Substitutions in a nanobody modelled against a Bacteroidota DUF721 domain-containing protein

A glutamate set among hydrophobic helical side chains marks this site on the target, a DUF721 domain-containing protein from Bacteroidota. Every structure and binding outcome described here is computed, not measured.

Target sequence: MRRNKTITLGEALSDLIREYRLGPGLKEATVIGIWESIAGKVITARTKKTYLKDGVLHIYLTSSVVRNELMMLRESLKAQINSRAGEEVIREIMLH

Starting nanobody sequence: QVQLQESGGGLVQAGGSLRLSCAASGRTDNVYKMGWFRQAPGTEREFVAAIYVDLGISYYADSVKGRFTISIDKAKNTVYLQMNSLKPEDTAVYYCAARVLLASGDAKDYWGQGTQVTVSS

The predicted pose of the binder on its target:
Amino acid sequence: MRRNKTITLGEALSDLIREYRLGPGLKEATVIGIWESIAGKVITARTKKTYLKDGVLHIYLTSSVVRNELMMLRESLKAQINSRAGEEVIREIMLH
Amino acid sequence: QVQLQESGGGLVQAGGSLRLSCAASGRTDNVYKMGWFRQAPGTEREFVAAIYVDLGISYYADSVKGRFTISIDKAKNTVYLQMNSLKPEDTAVYYCAARVLLASGDAKDYWGQGTQVTVSS
Repeated sequence: MRRNKTITLGEALSDLIREYRLGPGLKEATVIGIWESIAGKVITARTKKTYLKDGVLHIYLTSSVVRNELMMLRESLKAQINSRAGEEVIREIMLH
Repeated sequence: QVQLQESGGGLVQAGGSLRLSCAASGRTDNVYKMGWFRQAPGTEREFVAAIYVDLGISYYADSVKGRFTISIDKAKNTVYLQMNSLKPEDTAVYYCAARVLLASGDAKDYWGQGTQVTVSS
């Protein structure tokens, strides 16, 4: 109970991942959940599929406008996802 | 189908500060980016700052970096532009813009009517 104070969502997610040594499917769901929370409803509605493989978050978009804009933001998005998770859960984002 | 109402403009001395607001109403559910542009008499409308509504990522024209800050209150559908260290060359009509993603996947921009900012020496 080092955390006799409020912990952040990122700290809680990091502890969960580390403590339980989660399998690829649960880690994937956690990372996708973080992505969708950050991206919001408008962008998520234009997402065909999303998966995590070998540390790369793959995002398939139905809008070339959204894909092109997200391409310019990839490093910021990666930083936000990893920050929210509390550790490096992805090393790269690939937009399709 | 998106209406934008700017406020907060006025007269301020060089070195001063102003905060602009832009409230969005109407069919705002597909607005994904909002921003500010400005136009001085005899010039083209130029980009100032933008923010992605849900992502929260913002970016700025070089001429205002470090002096202007864009922010958003999603609950109020309102974007703000905090303008510090104002210079006479910042004098312009400031326009709010909202970018909507259409069902086709194309984007459409909506514009406010503008608010005057005048920076005197």

The glutamate is target E69. It forms salt bridges with binder K33 and R99 and hydrogen bonds with binder Y32 and Y52. Numbering is sequential along each chain, and all substitutions are in the binder. Each variant is made from, and compared with, the baseline, the best design up to that point.

1. Consider L to Y at position 55, in CDR2, which is predicted to leave binding about the same. Leucine lies against target I38, A39 and I43, whereas tyrosine keeps only I38. The contacts do not explain why this loss costs so little. The baseline stays.

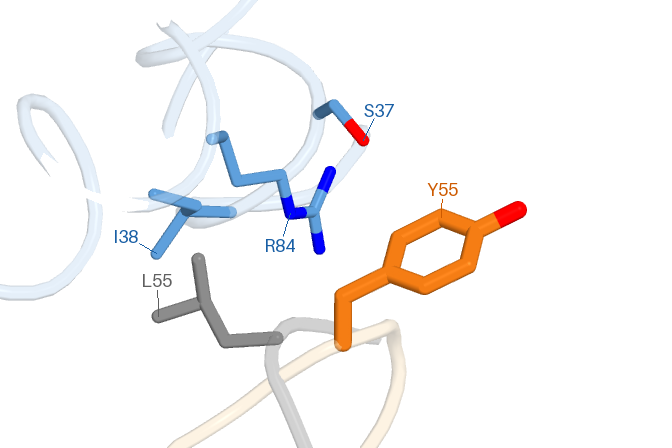
L to Y at position 55 near target S37, I38 and R84, with the old binder laid onto the new pose (old side chain gray, new orange, target residues blue). Dashes in these pictures mark polar contacts in a single prediction; the text follows the consensus of the predictions, so the two can differ.

2. What N to D at position 30 (CDR1) and D to G at position 106 (CDR3) do to predicted binding is leave it essentially as is. Asparagine only grazes target V42, while the negatively charged aspartate forms a salt bridge with target R46. Position 106 brushes target V65 either way. Neither substitution is kept.

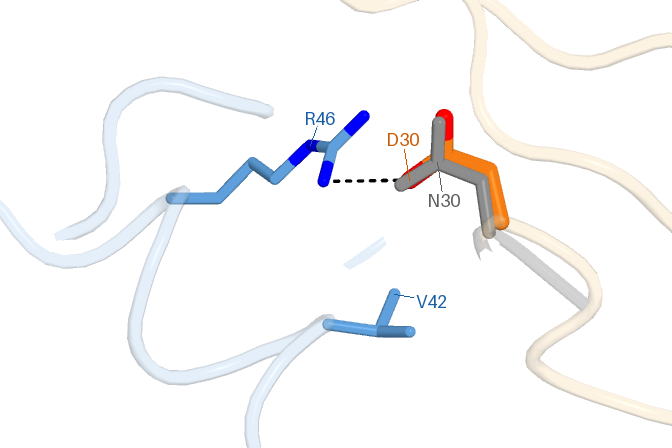
N to D at position 30, with target V42 and R46.

3. L to I at position 102, in CDR3, leaves the modelled hold on the target about as it was. A backbone hydrogen bond to target R46 gives way to a glancing contact, suggesting that this bond contributes little. Leucine remains.

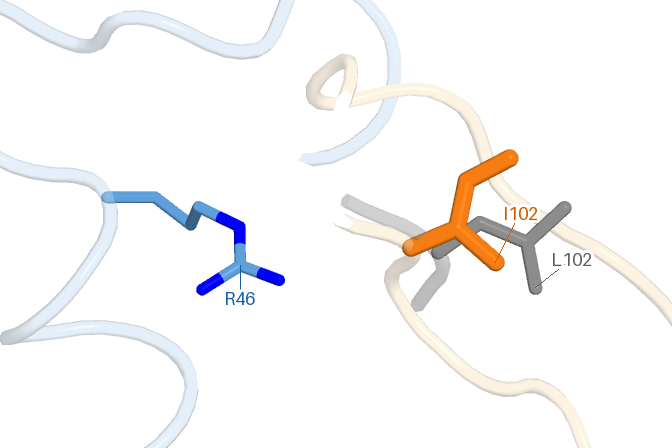
L to I at position 102, with target R46.

4. For L to M at position 101 with D to P at position 106, both in CDR3, the takeaway is that predicted binding deteriorates. Leucine nestles among target V42, R46 and V66, and aspartate skims target V65, but the variant cannot be placed reliably. Flexible methionine may fit less well, or proline may constrain the loop. Both are dropped.

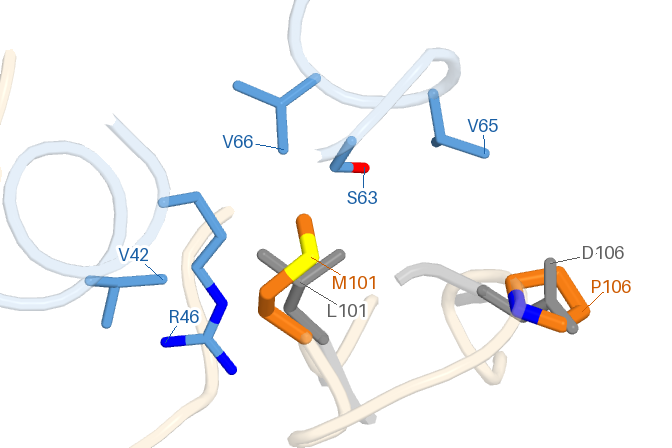
L to M at position 101 and D to P at position 106, with target V42, R46, S63, V65 and V66.

5. Consider L to K at position 102, which tends to leave computed binding alone. The hydrogen bond to target R46 survives, as a backbone interaction can when the side chain changes. The baseline is unchanged.

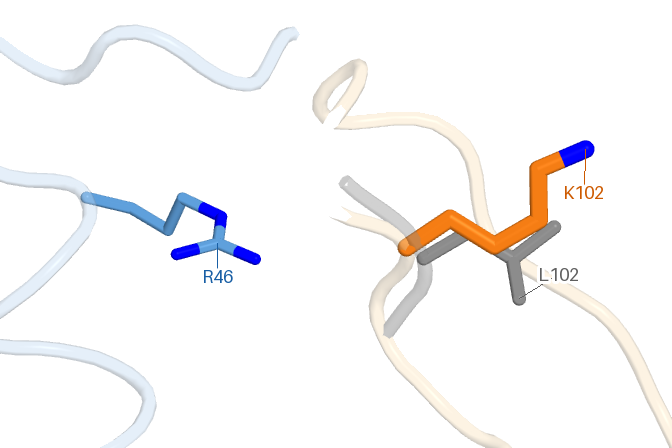
L to K at position 102, with target R46.

6. The predicted effect of Y to P at position 32, in CDR1, is to weaken binding. Tyrosine rests against target V42 and E69 and hydrogen-bonds to the latter, while the variant has no dependable pose. Proline is short and restricts the backbone, so it may distort the loop. It is discarded.

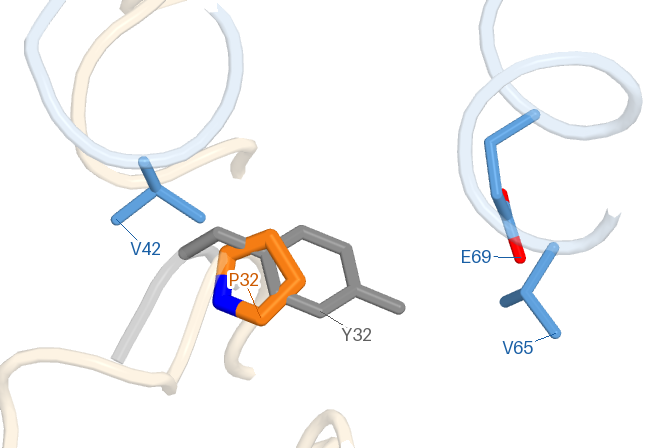
Y to P at position 32, with target V42, V65 and E69.

7. Y to R at position 52, in CDR2, leaves the modelled hold far looser. Tyrosine hydrogen-bonds to target E69 and lies against both it and target L73. With arginine, the placement becomes uncertain. Although its charge complements glutamate, it probably cannot replace the ring's fit, and binder K33 and R99 already supply positive charge. Tyrosine stays.

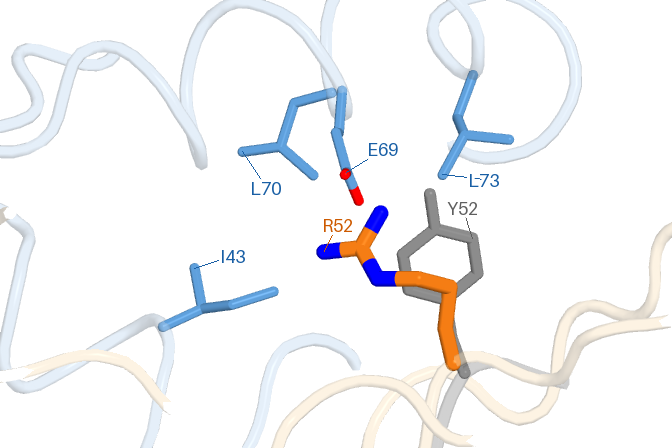
Y to R at position 52, with target I43, E69, L70 and L73.

8. With D to H at position 29 (CDR1) and G to Y at position 105 (CDR3), predicted binding deteriorates. Aspartate only skims target V42, and the glycine backbone hydrogen-bonds to target S63. No trustworthy pose emerges for the variant. A ring may crowd the glycine's close approach, though histidine could also be responsible. Neither is retained.

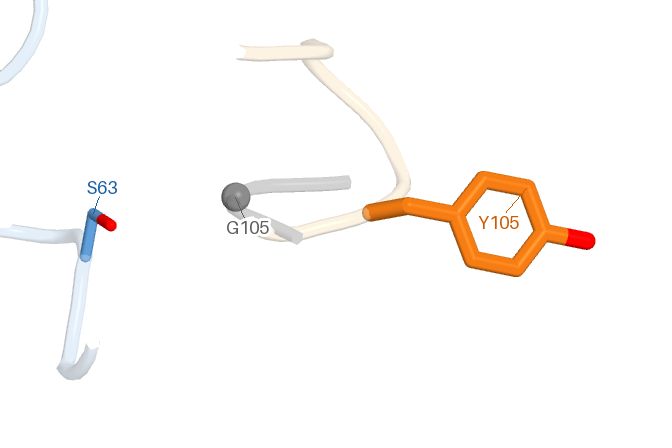
G to Y at position 105 near target S63, with the variant laid onto the earlier design's pose.

9. Consider K to Q at position 33 (CDR1) with G to P at position 105, which tend to worsen computed binding. Neutral glutamine cannot reproduce lysine's salt bridge with target E69, and proline may disrupt the backbone that meets target S63. The pose is too uncertain to show which matters, and the baseline stands.

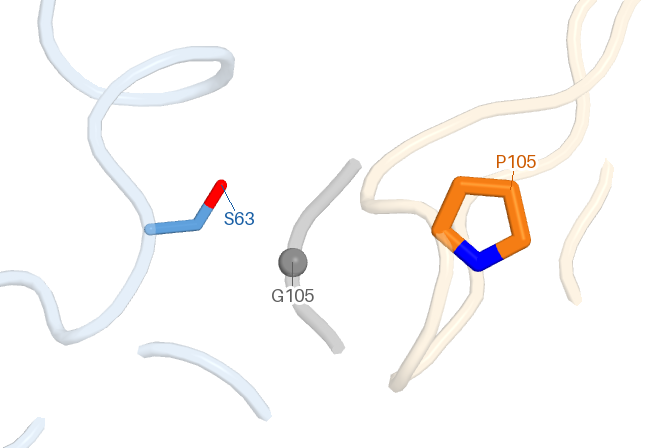
G to P at position 105 near target S63, with the variant laid onto the earlier design's pose.

10. What N to D at position 30 and L to F at position 55 do to predicted binding is strengthen it. Aspartate again pairs with target R46. Phenylalanine keeps leucine's contacts with target I38, A39 and I43 and extends to W35, L70 and L77, a hydrophobic pocket that may suit it better than hydroxyl-bearing tyrosine. Neither substitution is tested alone, so the credit belongs to the pair. This variant becomes the baseline.

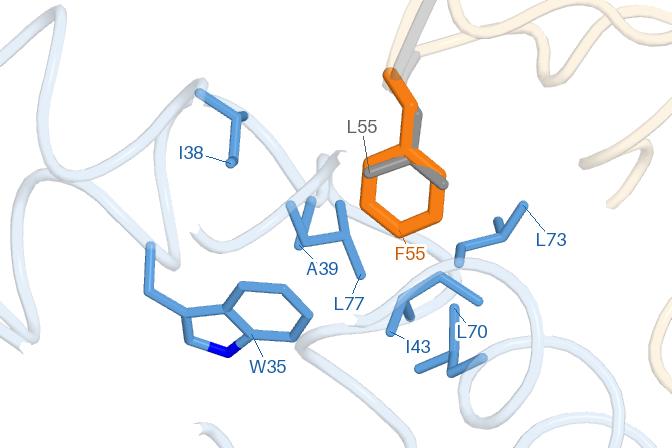
L to F at position 55, with target W35, I38, A39, I43, L70, L73 and L77.

11. D to V at position 54 (CDR2) with L to Y at position 101 leaves the modelled hold looser. In the baseline, aspartate sits against target G40, and leucine meets target V42, R46 and V66, its backbone hydrogen-bonding to R46. The variant's position is unresolved. Tyrosine may be too bulky here, but valine's share is unknown. Both are set aside.

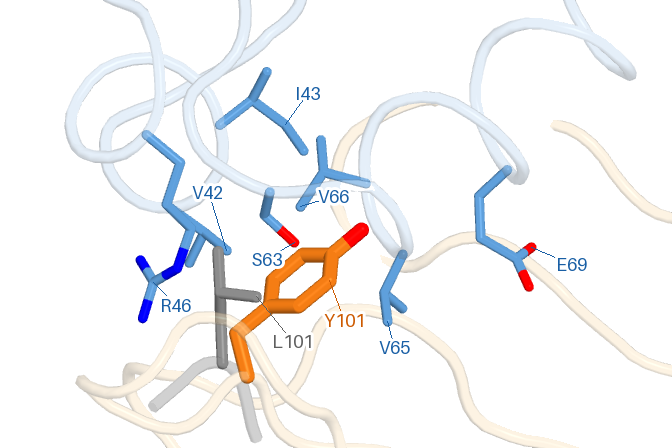
L to Y at position 101, with target residues including V42, R46, V65 and V66.

12. The takeaway for D to Y at position 54 is that predicted binding holds steady. The ring spreads the contact from target G40 to A39 and V42. Binder F55 also gains a backbone hydrogen bond to target Q80, and binder I57 reaches target S76. These additions bring no clear benefit, so aspartate remains.

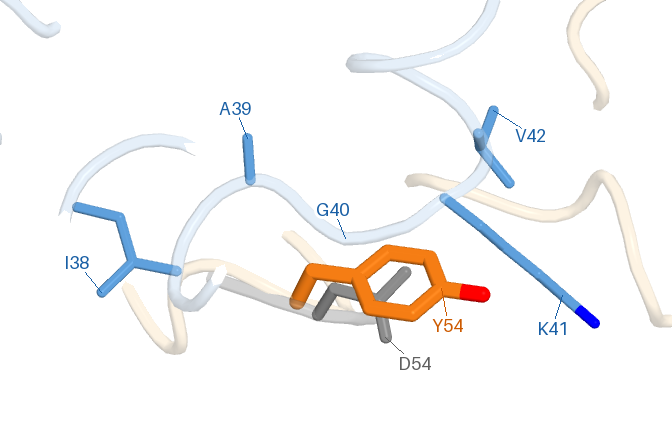
D to Y at position 54, with target I38 through V42.

13. Consider Y to L at position 32, which tends to improve computed binding. Tyrosine touches target V42, V66 and E69, hydrogen-bonding to E69. Leucine gives up that bond and lies against target I43 and E69. Elsewhere, binder I57 meets target S76 and binder A107 meets target V65. Hydrophobic fit, without proline's constraint, seems to matter more here than the bond. The baseline takes on L32.

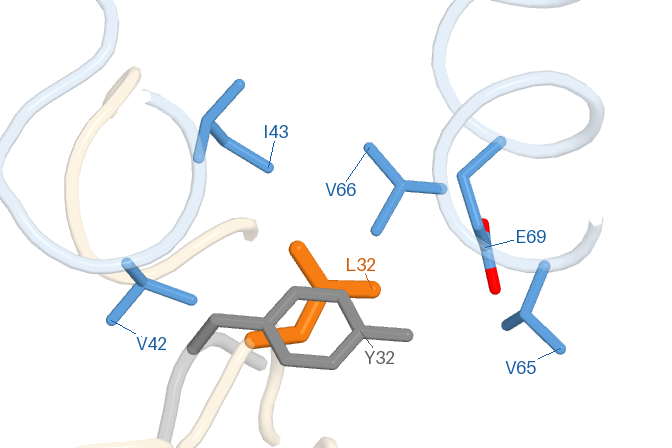
Y to L at position 32, with target V42, I43, V65, V66 and E69.

14. The predicted effect of L to T at position 102 is to leave binding much as is. Leucine by now only brushes target R46. Threonine restores the backbone hydrogen bond, while binder I57 loses target S76. This position again appears tolerant, and the substitution is not kept.

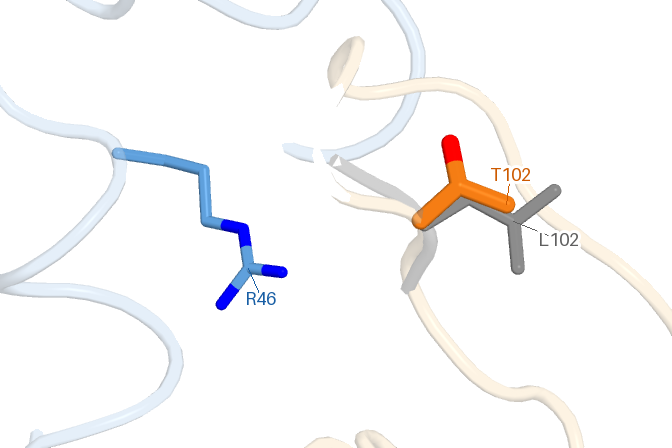
L to T at position 102, with target R46.

15. Y to W at position 52 with L to Y at position 101 leaves the modelled hold far looser, with no credible pose. Tryptophan lacks the hydroxyl of the tyrosine that bonds to target E69 beside L73. The new tyrosine replaces leucine against target V42, R46 and V66. Either enlargement could crowd the interface, and neither is adopted.

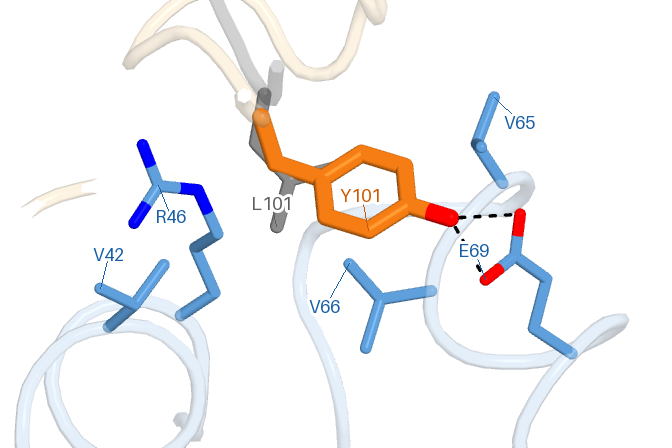
L to Y at position 101, with target V42, R46, V65, V66 and E69.

16. For F to I at position 55, the takeaway is that predicted binding improves. Isoleucine keeps target A39, I43 and L77 but relinquishes W35, I38, L70 and L73. Binder D54 gains hydrogen bonds to the backbone of target K41 and V42. Binder L101 adds target V65 and loses its backbone bond to R46. The compact, branched side chain may let CDR2 settle more favorably. This variant becomes the baseline.

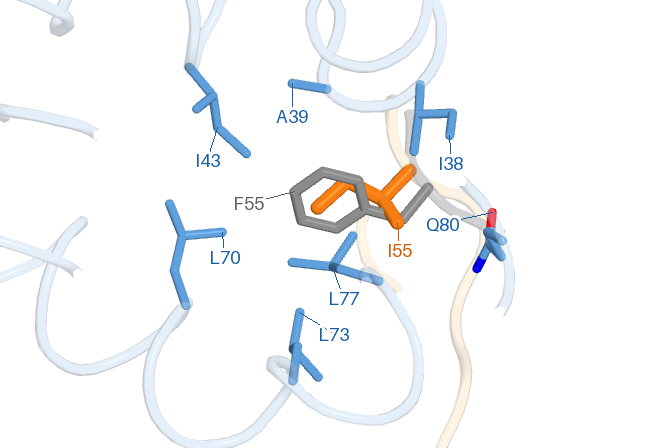
F to I at position 55, with target residues including A39, I43 and L77.

The best design overall carries D30, L32 and I55. Its predicted binding is far better than that of the start, and its interface is modelled with confidence.

Final nanobody sequence: QVQLQESGGGLVQAGGSLRLSCAASGRTDDVLKMGWFRQAPGTEREFVAAIYVDIGISYYADSVKGRFTISIDKAKNTVYLQMNSLKPEDTAVYYCAARVLLASGDAKDYWGQGTQVTVSS

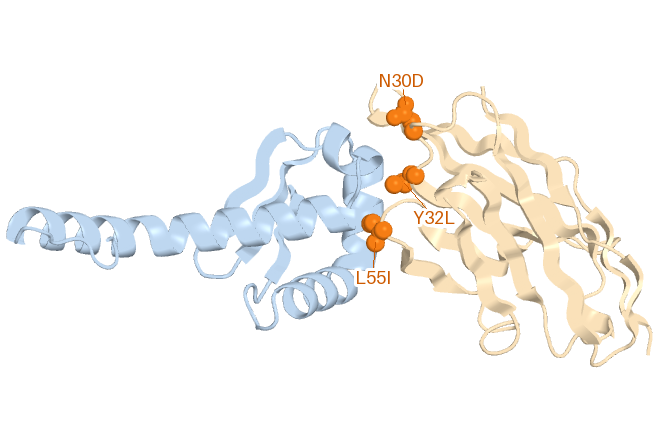
The final complex, with the target pale blue, the binder pale orange and side chains that differ from the start as orange spheres.

The predictions favor a binder that surrounds target E69 with the positive charges of K33 and R99 and the ring and hydroxyl of Y52, though R99 is never varied and K33 changes only in a pair. Around this center, they favor medium-sized aliphatic side chains: L32 against target I43, I55 against target A39, I43 and L77, and L101 against target V42, V65 and V66. Binder D30 complements target R46, although its separate benefit is unproven. Position 102 accepts varied side chains, and position 54 accepts aspartate or tyrosine.

The predictions argue against proline at position 32 and arginine at 52. On evidence from paired substitutions only, they also discourage tryptophan at 52, methionine or tyrosine at 101, and replacing G105 beside target S63. Overall, they appear to reward a good fit more than a larger set of contacts.